# Antibody swaps against an Aquimarina DUF3887 domain-containing protein

Target, the DUF3887 domain-containing protein from Aquimarina: MKKIIYFSLFFCFHIGVSQTDVDYESTMKTIIDSYNANDAQKIFDQFSGDLQTAFNLDKVKEFITKNMDSQGKFSEFDLMDQDEGYRYLVQSDSDSVILVIQLSADLKLTKFLLE

Starting antibody Fv, numbered sequentially along each chain: VH: EVQLVESGGSVVQPGRALRLSCAASGITLSDYYMYWVRQAPGKGLEWLGVITRRGGVIYYADSVKGRFTISRDNSKNTLYLQMNSLRIEDTAVYYCAKDYYDGGRVYFAMAVWGQGTTVTVSS VL: QSVLTQPRSVSGSPGQSVTISCTGTSSDGGRFLLFSWYQQHPGKAPKFMIYDGNKRPSGVPDRFSGSKSGNTASLIISGLQAEDEADYYCSSIHIKMPLVFGGGTQLTVL

Predicted structure:
């Protein structure tokens, strides 16, 4: 919580940063940290109820295992565009991937897609 | 004033190695993605690769992958291109470029370019 | 294979408008994203003109504009001036083969 707030305040010194952008970056950091820690439950807890039904905890565990095997850990991420969800370029140990997310008003993931 | 200055271009024989440098002034390089782009005589532009703010390389062109290495030394405000196993087709003007970053997102857009340094590979 | 195709040359008279197209095609399918445009005079480094399809950086005259539809981007130059005579390159990222330039378009102002 306090680290997220500090990061948000630091990032707000850069022109063009909105609170929506801060919320998305905080969510991405939680996803990346949880993925790297093999914490499927913490990623799953970020999902909306509808997403939890479509993409259950076993599928989140499979997501982590499969991508950890092929990609390794995730690190840096940057927003590319927001036309059909927030598309993030994510660096891995072996390559780059694109993770697309969408947040509801209560900051739950309604979209979670690796392209 | 933001400036990028490439150096290290020369005439070398095939199979040799060469290191190019890109020195930045007027900006802090660690805030930006950086690019290497080359242009062979009479040809178009070719992206060689892009390096993130912290030193990860997102992309190498297939033509150079395994032979060229992009790196950065943020304490020296400098970008590098290590070129190994040079071939005649690597003859080109080599540009470094600074990302356009507006504080919101990455566009893969090269806002500031250096003047270029010429590499000629000939036997 | 991902390719950005531009016309080899275009021409126009002073004061008129020209459009330079840039069309992405890929054997693997997928979309071309984040189109940018660069101007290059002979012997000079490229100059940043348009990003994200239609956005103009500070210092670029408003007679330069861009548009995008599907996998095609367009650079529109209105009110042509002699100094606009140059080569123009588009660039884009393709999701599966990420970084490409178009082959370039030579603009002649007659």
């Amino acid at each position: 919580m306090k680290k997220i707030i500090y990061f948000s305040l630091f990032f707000c010194f850069h022109i063009g940063v909105s609170q929506t952008d801060v919320d998305y970056e905080s969510t991405m950091k939680t996803i990346i940290d949880s993925y790297n820690a093999n914490d499927a439950q913490k990623i799953f807890d970020q999902f909306s109820g509808d997403l939890q039904t479509a993409f259950n905890l076993d599928k989140v565990k499979e997501f982590i295992t499969k991508n950890m095997d092929s990609q390794g850990k995730f690190s840096e991420f940057d927003l590319m565009d927001q036309d059909e969800g927030y598309r993030y370029l994510v660096q891995s140990d072996s390559d780059s991937v694109i993770l697309v997310i969408q947040l509801s008003a209560d900051l739950k993931l309604t979209k979670f897609l690796l392209e | 004033e933001v400036q990028l200055v490439e150096s290290g271009g020369s005439v070398v024989q095939p199979g040799r190695a060469l290191r190019l440098s890109c020195a930045a002034s007027g900006i802090t390089l660690s805030d930006y993605y950086m690019y290497w782009v080359r242009q062979a005589p009479g040809k178009g532009l070719e992206w060689l690769g892009v390096i993130t703010r912290r030193g990860g390389v997102i992309y190498y062109a297939d033509s150079v992958k395994g032979r060229f290495t992009i790196s950065r030394d943020n304490s020296k405000n400098t970008l590098y291109l290590q070129m190994n196993s040079l071939r005649i087709e690597d003859t080109a003007v080599y540009y470094c470029a600074k990302d356009y970053y507006d504080g919101g997102r990455v566009y893969f857009a090269m806002a500031v370019w250096g003047q270029g340094t010429t590499v000629t590979v000939s036997s | 294979q991902s390719v950005l195709t531009q016309p080899r040359s275009v021409s126009g008279s002073p004061g008129q408008s020209v459009t330079i197209s840039c069309t992405g095609t890929s054997s693997d399918g997928g979309r071309f994203l984040l189109f940018s445009w660069y101007q290059q005079h002979p012997g000079k480094a490229p100059k940043f003109m348009i990003y994200d399809g239609n956005k103009r950086p500070s210092g670029v005259p408003d007679r330069f504009s861009g548009s995008k539809s599907g996998n095609t981007a367009s650079l529109i130059i209105s009110g042509l001036q002699a100094e606009d005579e140059a080569d123009y390159y588009c660039s884009s990222i393709h999701i599966k083969m990420p970084l490409v330039f178009g082959g370039g378009t030579q603009l002649t102002v007659l």

All structures and effects on binding described here come from computational prediction, not laboratory measurement.

1. In the presence of heavy-chain tyrosine 33 to phenylalanine and tyrosine 101 to tryptophan, predicted binding appears unaffected. Without its hydroxyl, residue 33 in CDR-H1 trades a hydrogen bond to target Asp78 for contact with target Leu89, while Trp101 in CDR-H3 only grazes Asp78. Gains and losses may cancel, and the starting design stays.

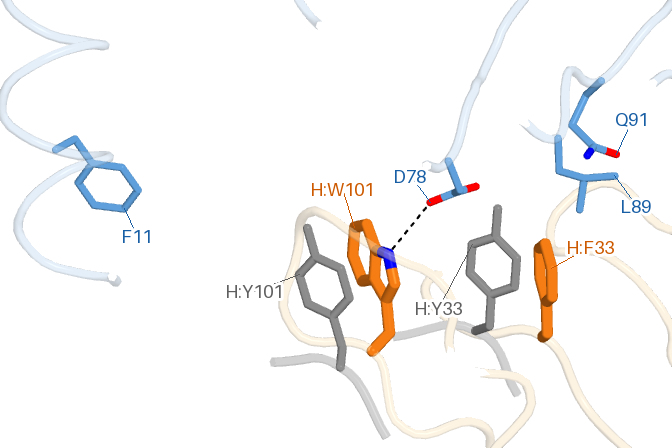
Heavy-chain tyrosine 33 to phenylalanine and tyrosine 101 to tryptophan near target Asp78, Leu89 and Gln91, with old side chains gray, new ones orange and target residues blue. In every panel, a dashed line is a polar contact in that particular model; some don't hold up in repeat predictions, and the text doesn't count them.

2. Given heavy-chain glycine 56 to serine and aspartate 102 to histidine, the mutant is expected to roughly equal the starting design in binding. Neither original residue holds steady contact. Ser56 in CDR-H2 just brushes target Glu76, and His102 gains no partner. Neither swap is kept.

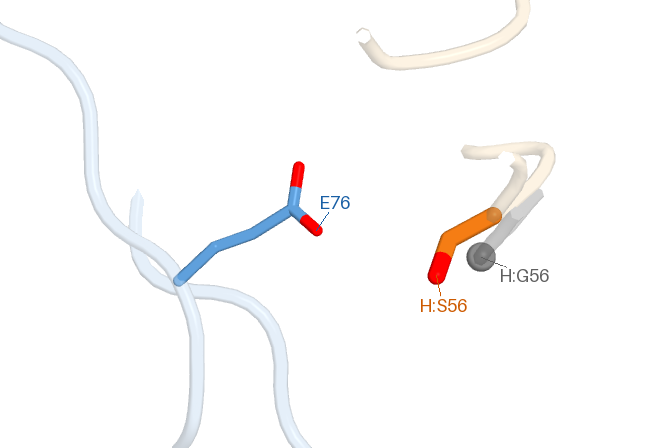
Heavy-chain glycine 56 to serine beside target Glu76.

3. After heavy-chain tyrosine 33 to arginine and threonine 52 to serine, with light-chain leucine 34 to threonine, the binder is predicted to bind far more loosely. It cannot be placed reliably. The original residues meet target Asp78, Gln91 and Met80, respectively, so three contacts are disturbed together and none can be singled out.

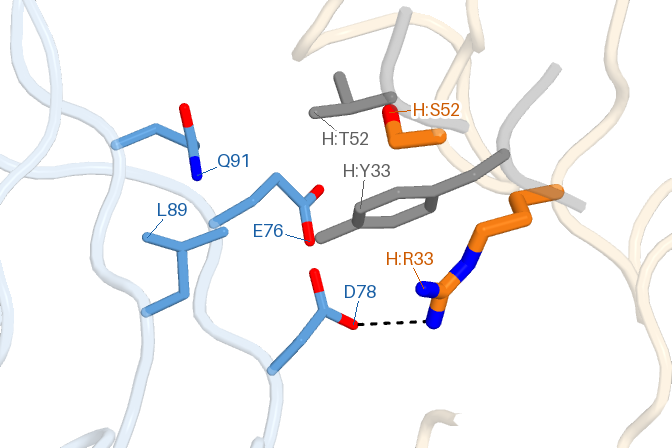
Heavy-chain tyrosine 33 to arginine and threonine 52 to serine near target Glu76, Asp78, Leu89 and Gln91.

4. With heavy-chain tyrosine 101 to phenylalanine and phenylalanine 108 to tyrosine, plus light-chain arginine 31 to glycine, predicted binding goes down. The binding position becomes uncertain. Glycine cannot keep the light-chain salt bridge to target Glu84, and Tyr108 adds a hydroxyl to a ring that lay against nonpolar target Leu89. Either could be costly.

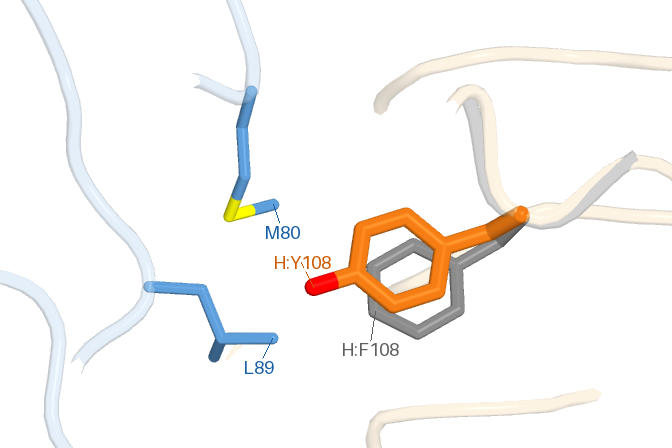
Heavy-chain phenylalanine 108 to tyrosine, laid onto the earlier pose near target Met80 and Leu89.

5. Next come heavy-chain isoleucine 58 to threonine and light-chain isoleucine 95 to arginine, and the modelled binder is about as tight as the starting design. Residue 58 loses only faint contacts. Residue 95 in CDR-L3 gives up its packing against target Ile98 and Glu115, but light-chain Lys96 gains a salt bridge to target Asp95, perhaps compensating. The starting design remains.

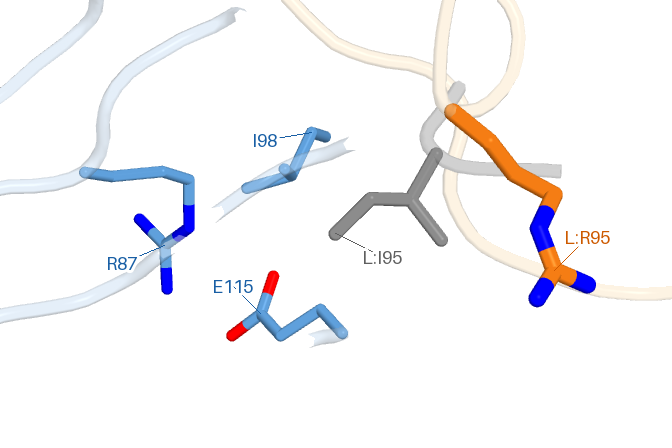
Light-chain isoleucine 95 to arginine near target Arg87, Ile98 and Glu115.

6. In the presence of heavy-chain tyrosine 33 to phenylalanine, aspartate 102 to glutamate and phenylalanine 108 to tyrosine, predicted binding appears diminished. No dependable pose emerges. Phe33 and a different residue at 102 were tolerated earlier, so suspicion falls on Tyr108, shared with mutant 4. Its hydroxyl may suit the surface around target Leu89 poorly.

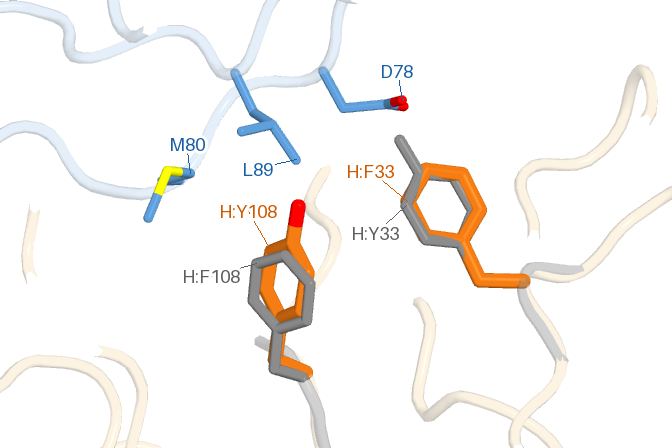
Heavy-chain tyrosine 33 to phenylalanine and phenylalanine 108 to tyrosine, laid onto the earlier pose near target Asp78, Met80 and Leu89.

7. Given heavy-chain valine 106 to leucine and light-chain isoleucine 95 to leucine, the mutant is expected to surpass the starting design in binding. Like valine, Leu106 in CDR-H3 rests against target Asp78 and hydrogen-bonds backbone to backbone with target Leu79. Light-chain Leu95 loses steady contact, and heavy-chain Phe108 leaves target Leu89. These contacts do not explain the gain, but this becomes the best design so far.

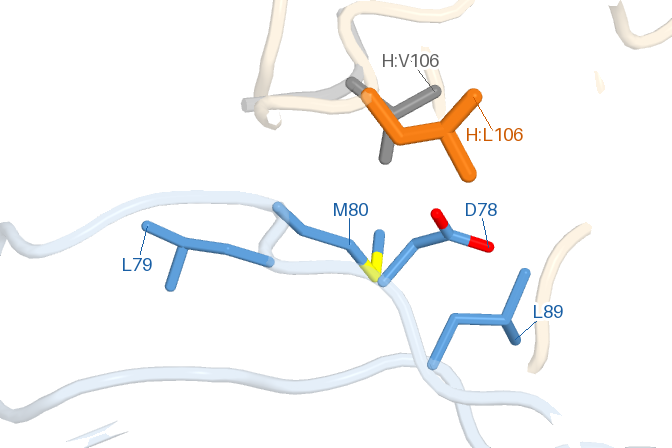
Heavy-chain valine 106 to leucine near target Asp78, Leu79, Met80 and Leu89.

8. After heavy-chain arginine 54 to serine and arginine 105 to leucine, the binder is predicted to bind more loosely than the best design so far. Its placement is unresolved. Arg54 had formed a salt bridge with target Glu76, while Arg105 lay along target Leu79 to Asp81, hydrogen-bonding to the Met80 backbone. Removing two positive charges facing an acidic surface plausibly hurts.

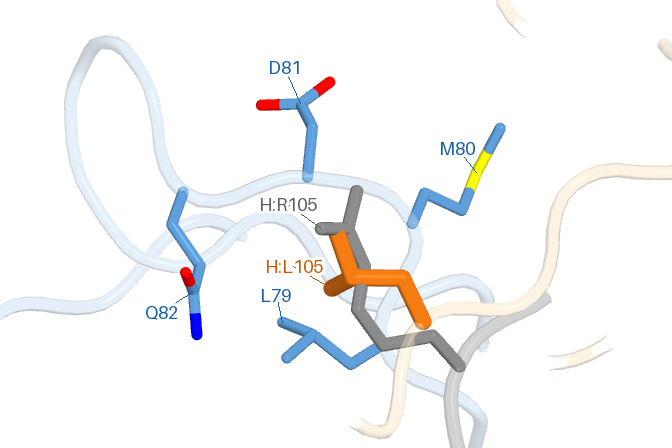
Heavy-chain arginine 105 to leucine beside target Leu79, Met80, Asp81 and Gln82.

9. With heavy-chain arginine 54 to serine, glycine 56 to serine and valine 57 to asparagine, predicted binding goes up. The pose shifts, and both serines hydrogen-bond to target Glu76, replacing the Arg54 salt bridge. Where valine had no steady partner, the Asn57 amide bonds to target Gln91 and the backbones of Ser92 and Asp95. Heavy-chain Tyr33 and Tyr59 also bond to Gln91. This polar network probably outweighs the lost contacts, including light-chain Arg31's bridge to target Asp83. All three swaps carry forward.

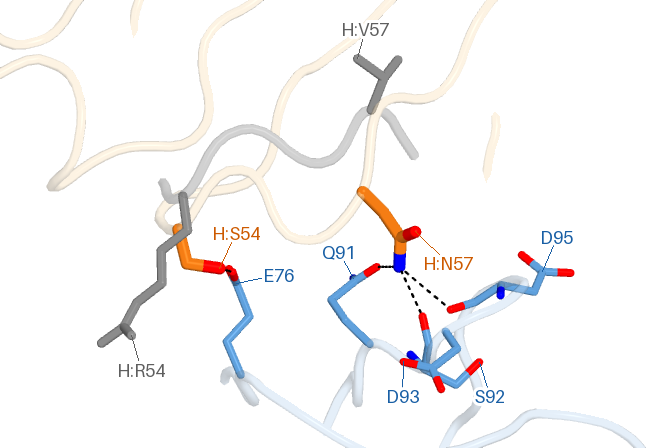
Heavy-chain valine 57 to asparagine and arginine 54 to serine near target Glu76, Gln91, Ser92 and Asp95, with the old binder laid onto the new pose.

10. Heavy-chain arginine 53 to isoleucine and light-chain lysine 96 to arginine give a far looser modelled binder than the best design so far. No convincing complex is found. Arg53 in CDR-H2 had bridged target Glu76 and Asp78, which uncharged isoleucine cannot do. Lys96 only skimmed target Ser96 and its swap preserves charge, making position 53 the likelier cause.

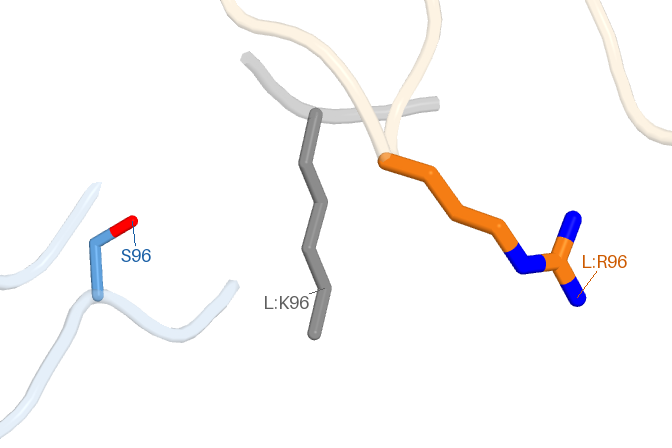
Light-chain lysine 96 to arginine, laid onto the earlier pose beside target Ser96.

11. In the presence of heavy-chain serine 54 to alanine and tyrosine 59 to arginine, predicted binding appears essentially unaffected. Ala54 keeps the backbone hydrogen bond to target Glu76 but loses the side-chain one. Arg59 exchanges tyrosine's bonds to target Gln91 and the Asp95 backbone for a salt bridge with Asp95. The trade seems even, and mutant 9 stays.

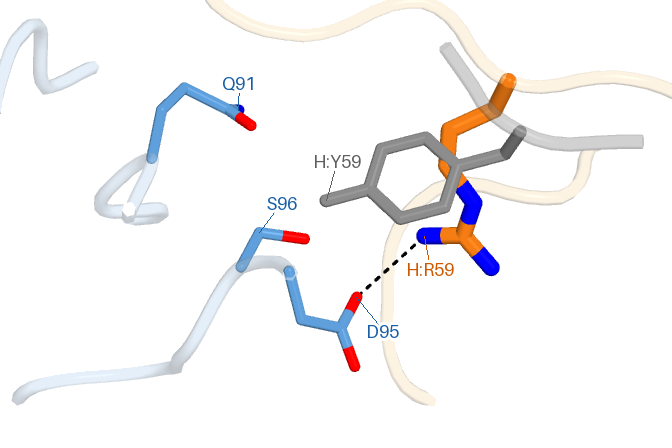
Heavy-chain tyrosine 59 to arginine near target Gln91, Asp95 and Ser96.

12. Given heavy-chain threonine 52 to serine, arginine 105 to serine and phenylalanine 108 to valine, the mutant is expected to fall far short of the best design so far in binding. Its pose is unreliable. Every side chain shrinks, probably sacrificing contact with target Gln91, the Leu79 to Asp81 stretch and Leu89, respectively.

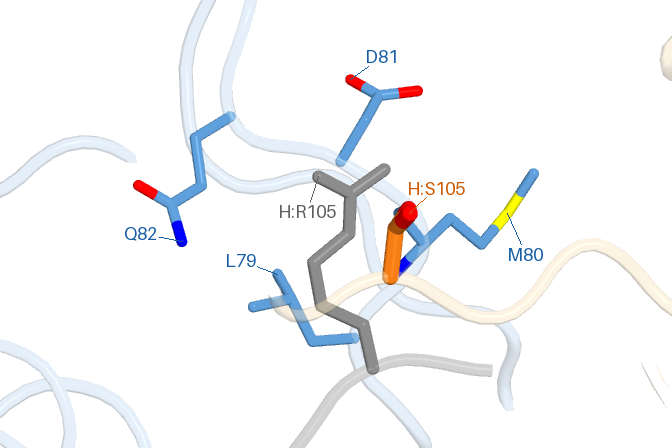
Heavy-chain arginine 105 to serine beside target Leu79, Met80, Asp81 and Gln82.

13. After heavy-chain arginine 53 to asparagine and serine 54 to glutamine, with light-chain leucine 33 to tyrosine, the binder is predicted to bind far more loosely. It finds no settled position. Asparagine is polar but lacks the length and charge to bridge target Glu76 and Asp78. The larger residues at 54, by target Glu76, and 33, by target Arg87, may also contribute.

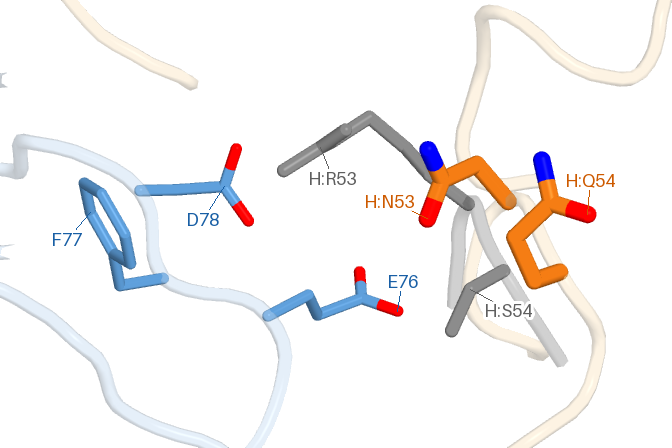
Heavy-chain arginine 53 to asparagine and serine 54 to glutamine, laid onto the earlier pose near target Glu76, Phe77 and Asp78.

14. With heavy-chain arginine 53 to tyrosine and light-chain leucine 33 to glutamate, predicted binding drops steeply. The modelled complex is again doubtful. Tyrosine offers bulk but no charge for target Glu76 and Asp78. Glu33 replaces a marginal contact with target Arg87 and brings negative charge toward a largely acidic surface, a possible further cost.

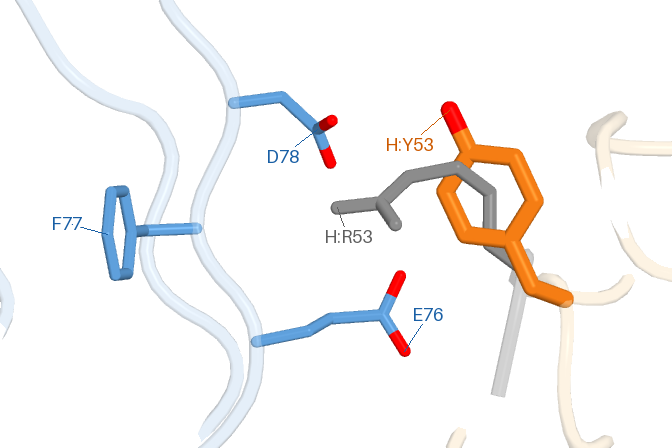
Heavy-chain arginine 53 to tyrosine, laid onto the earlier pose near target Glu76, Phe77 and Asp78.

15. Heavy-chain leucine 29 to phenylalanine and tyrosine 101 to isoleucine give a tighter modelled binder than the best design so far. Neither new residue contacts the target steadily, so the effect is probably indirect, perhaps through loop shape. Heavy-chain Arg53, Asn57 and Phe108 gain packing against target Glu76, Gln91 and Asp78, respectively, although heavy-chain Leu106 loses its backbone bond. Both swaps are kept.

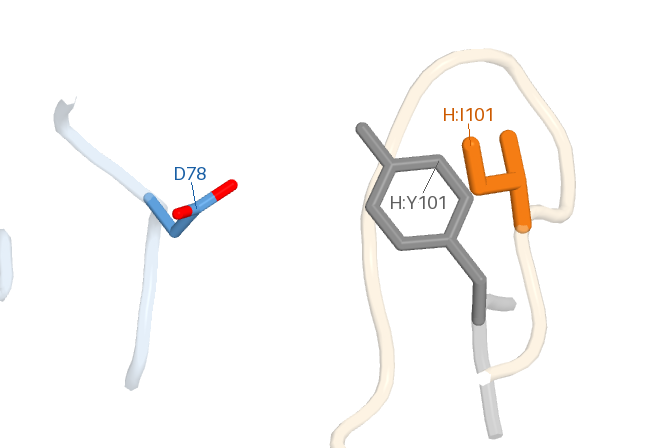
Heavy-chain tyrosine 101 to isoleucine near target Asp78.

16. In the presence of heavy-chain arginine 105 to leucine and leucine 106 to isoleucine, plus light-chain leucine 99 to phenylalanine, predicted binding appears greatly diminished. Leu105 lies along target Leu79 to Asp81 but loses arginine's hydrogen bonds to the Met80 backbone and Gln82. Light-chain Arg31 also loses its bridges to target Asp81 and Glu84. Ile106 regains the backbone bond to target Leu79, and Phe99 makes no steady contact. Packing apparently cannot replace the lost polar interactions.

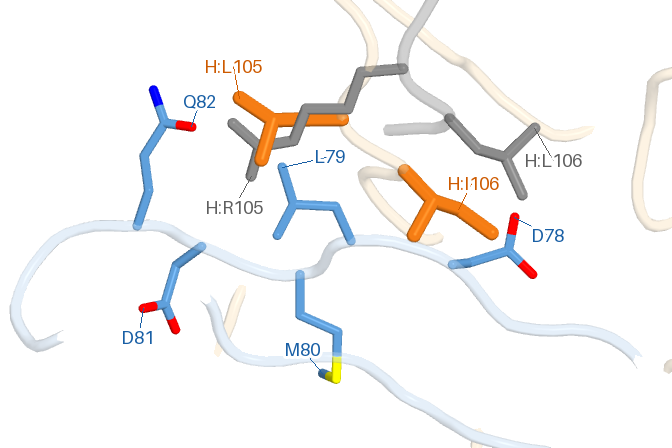
Heavy-chain arginine 105 to leucine and leucine 106 to isoleucine along target Asp78 to Gln82.

17. Given heavy-chain arginine 53 to proline and glycine 103 to alanine, with light-chain isoleucine 93 to valine, the mutant is expected to bind far more weakly than the best design so far. No trustworthy pose results. Proline removes the charge that paired with target Glu76 and Asp78, and constrains the loop. The milder swaps, at a glancing contact with target Gly16 and Val17 and a firmer one with target Met80, could add to the loss.

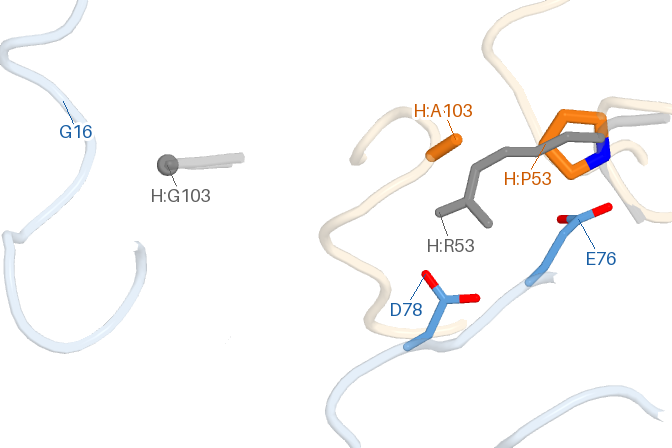
Heavy-chain arginine 53 to proline and glycine 103 to alanine, laid onto the earlier pose near target Gly16, Glu76 and Asp78.

The best design overall is mutant 15, which also carries the swaps of mutants 7 and 9. It is predicted to bind far better than the start, with moderate confidence in its interface.

Final sequence: VH: EVQLVESGGSVVQPGRALRLSCAASGITFSDYYMYWVRQAPGKGLEWLGVITRSGSNIYYADSVKGRFTISRDNSKNTLYLQMNSLRIEDTAVYYCAKDYIDGGRLYFAMAVWGQGTTVTVSS VL: QSVLTQPRSVSGSPGQSVTISCTGTSSDGGRFLLFSWYQQHPGKAPKFMIYDGNKRPSGVPDRFSGSKSGNTASLIISGLQAEDEADYYCSSIHLKMPLVFGGGTQLTVL

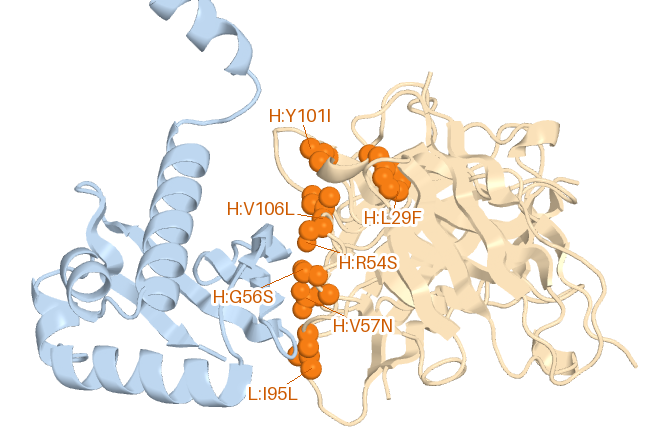
The final complex, with the target pale blue, the binder pale orange and side chains that differ from the start as orange spheres.

The predictions favor positive charge facing this target's acidic strands and loops: heavy-chain Arg53 at target Glu76 and Asp78, heavy-chain Arg105 along target Leu79 to Gln82, and light-chain Arg31 at target Asp81 and Glu84. Every mutant replacing one of these arginines fares worse, although each carries other swaps too.

They also favor hydrogen-bonding side chains around target Glu76 and Gln91, supplied by heavy-chain Tyr33, Thr52, Asn57 and Tyr59, with a small residue at 54. Arginine appears tolerable at 59, where it pairs with target Asp95. Target Met80 and Leu89 suit nonpolar partners: heavy-chain Phe108 meets both, and light-chain Leu33, Leu34 and Ile93 gather around Met80.

On this evidence, avoid neutral replacements for the three arginines, tyrosine or valine at heavy-chain 108, and probably serine at heavy-chain 52.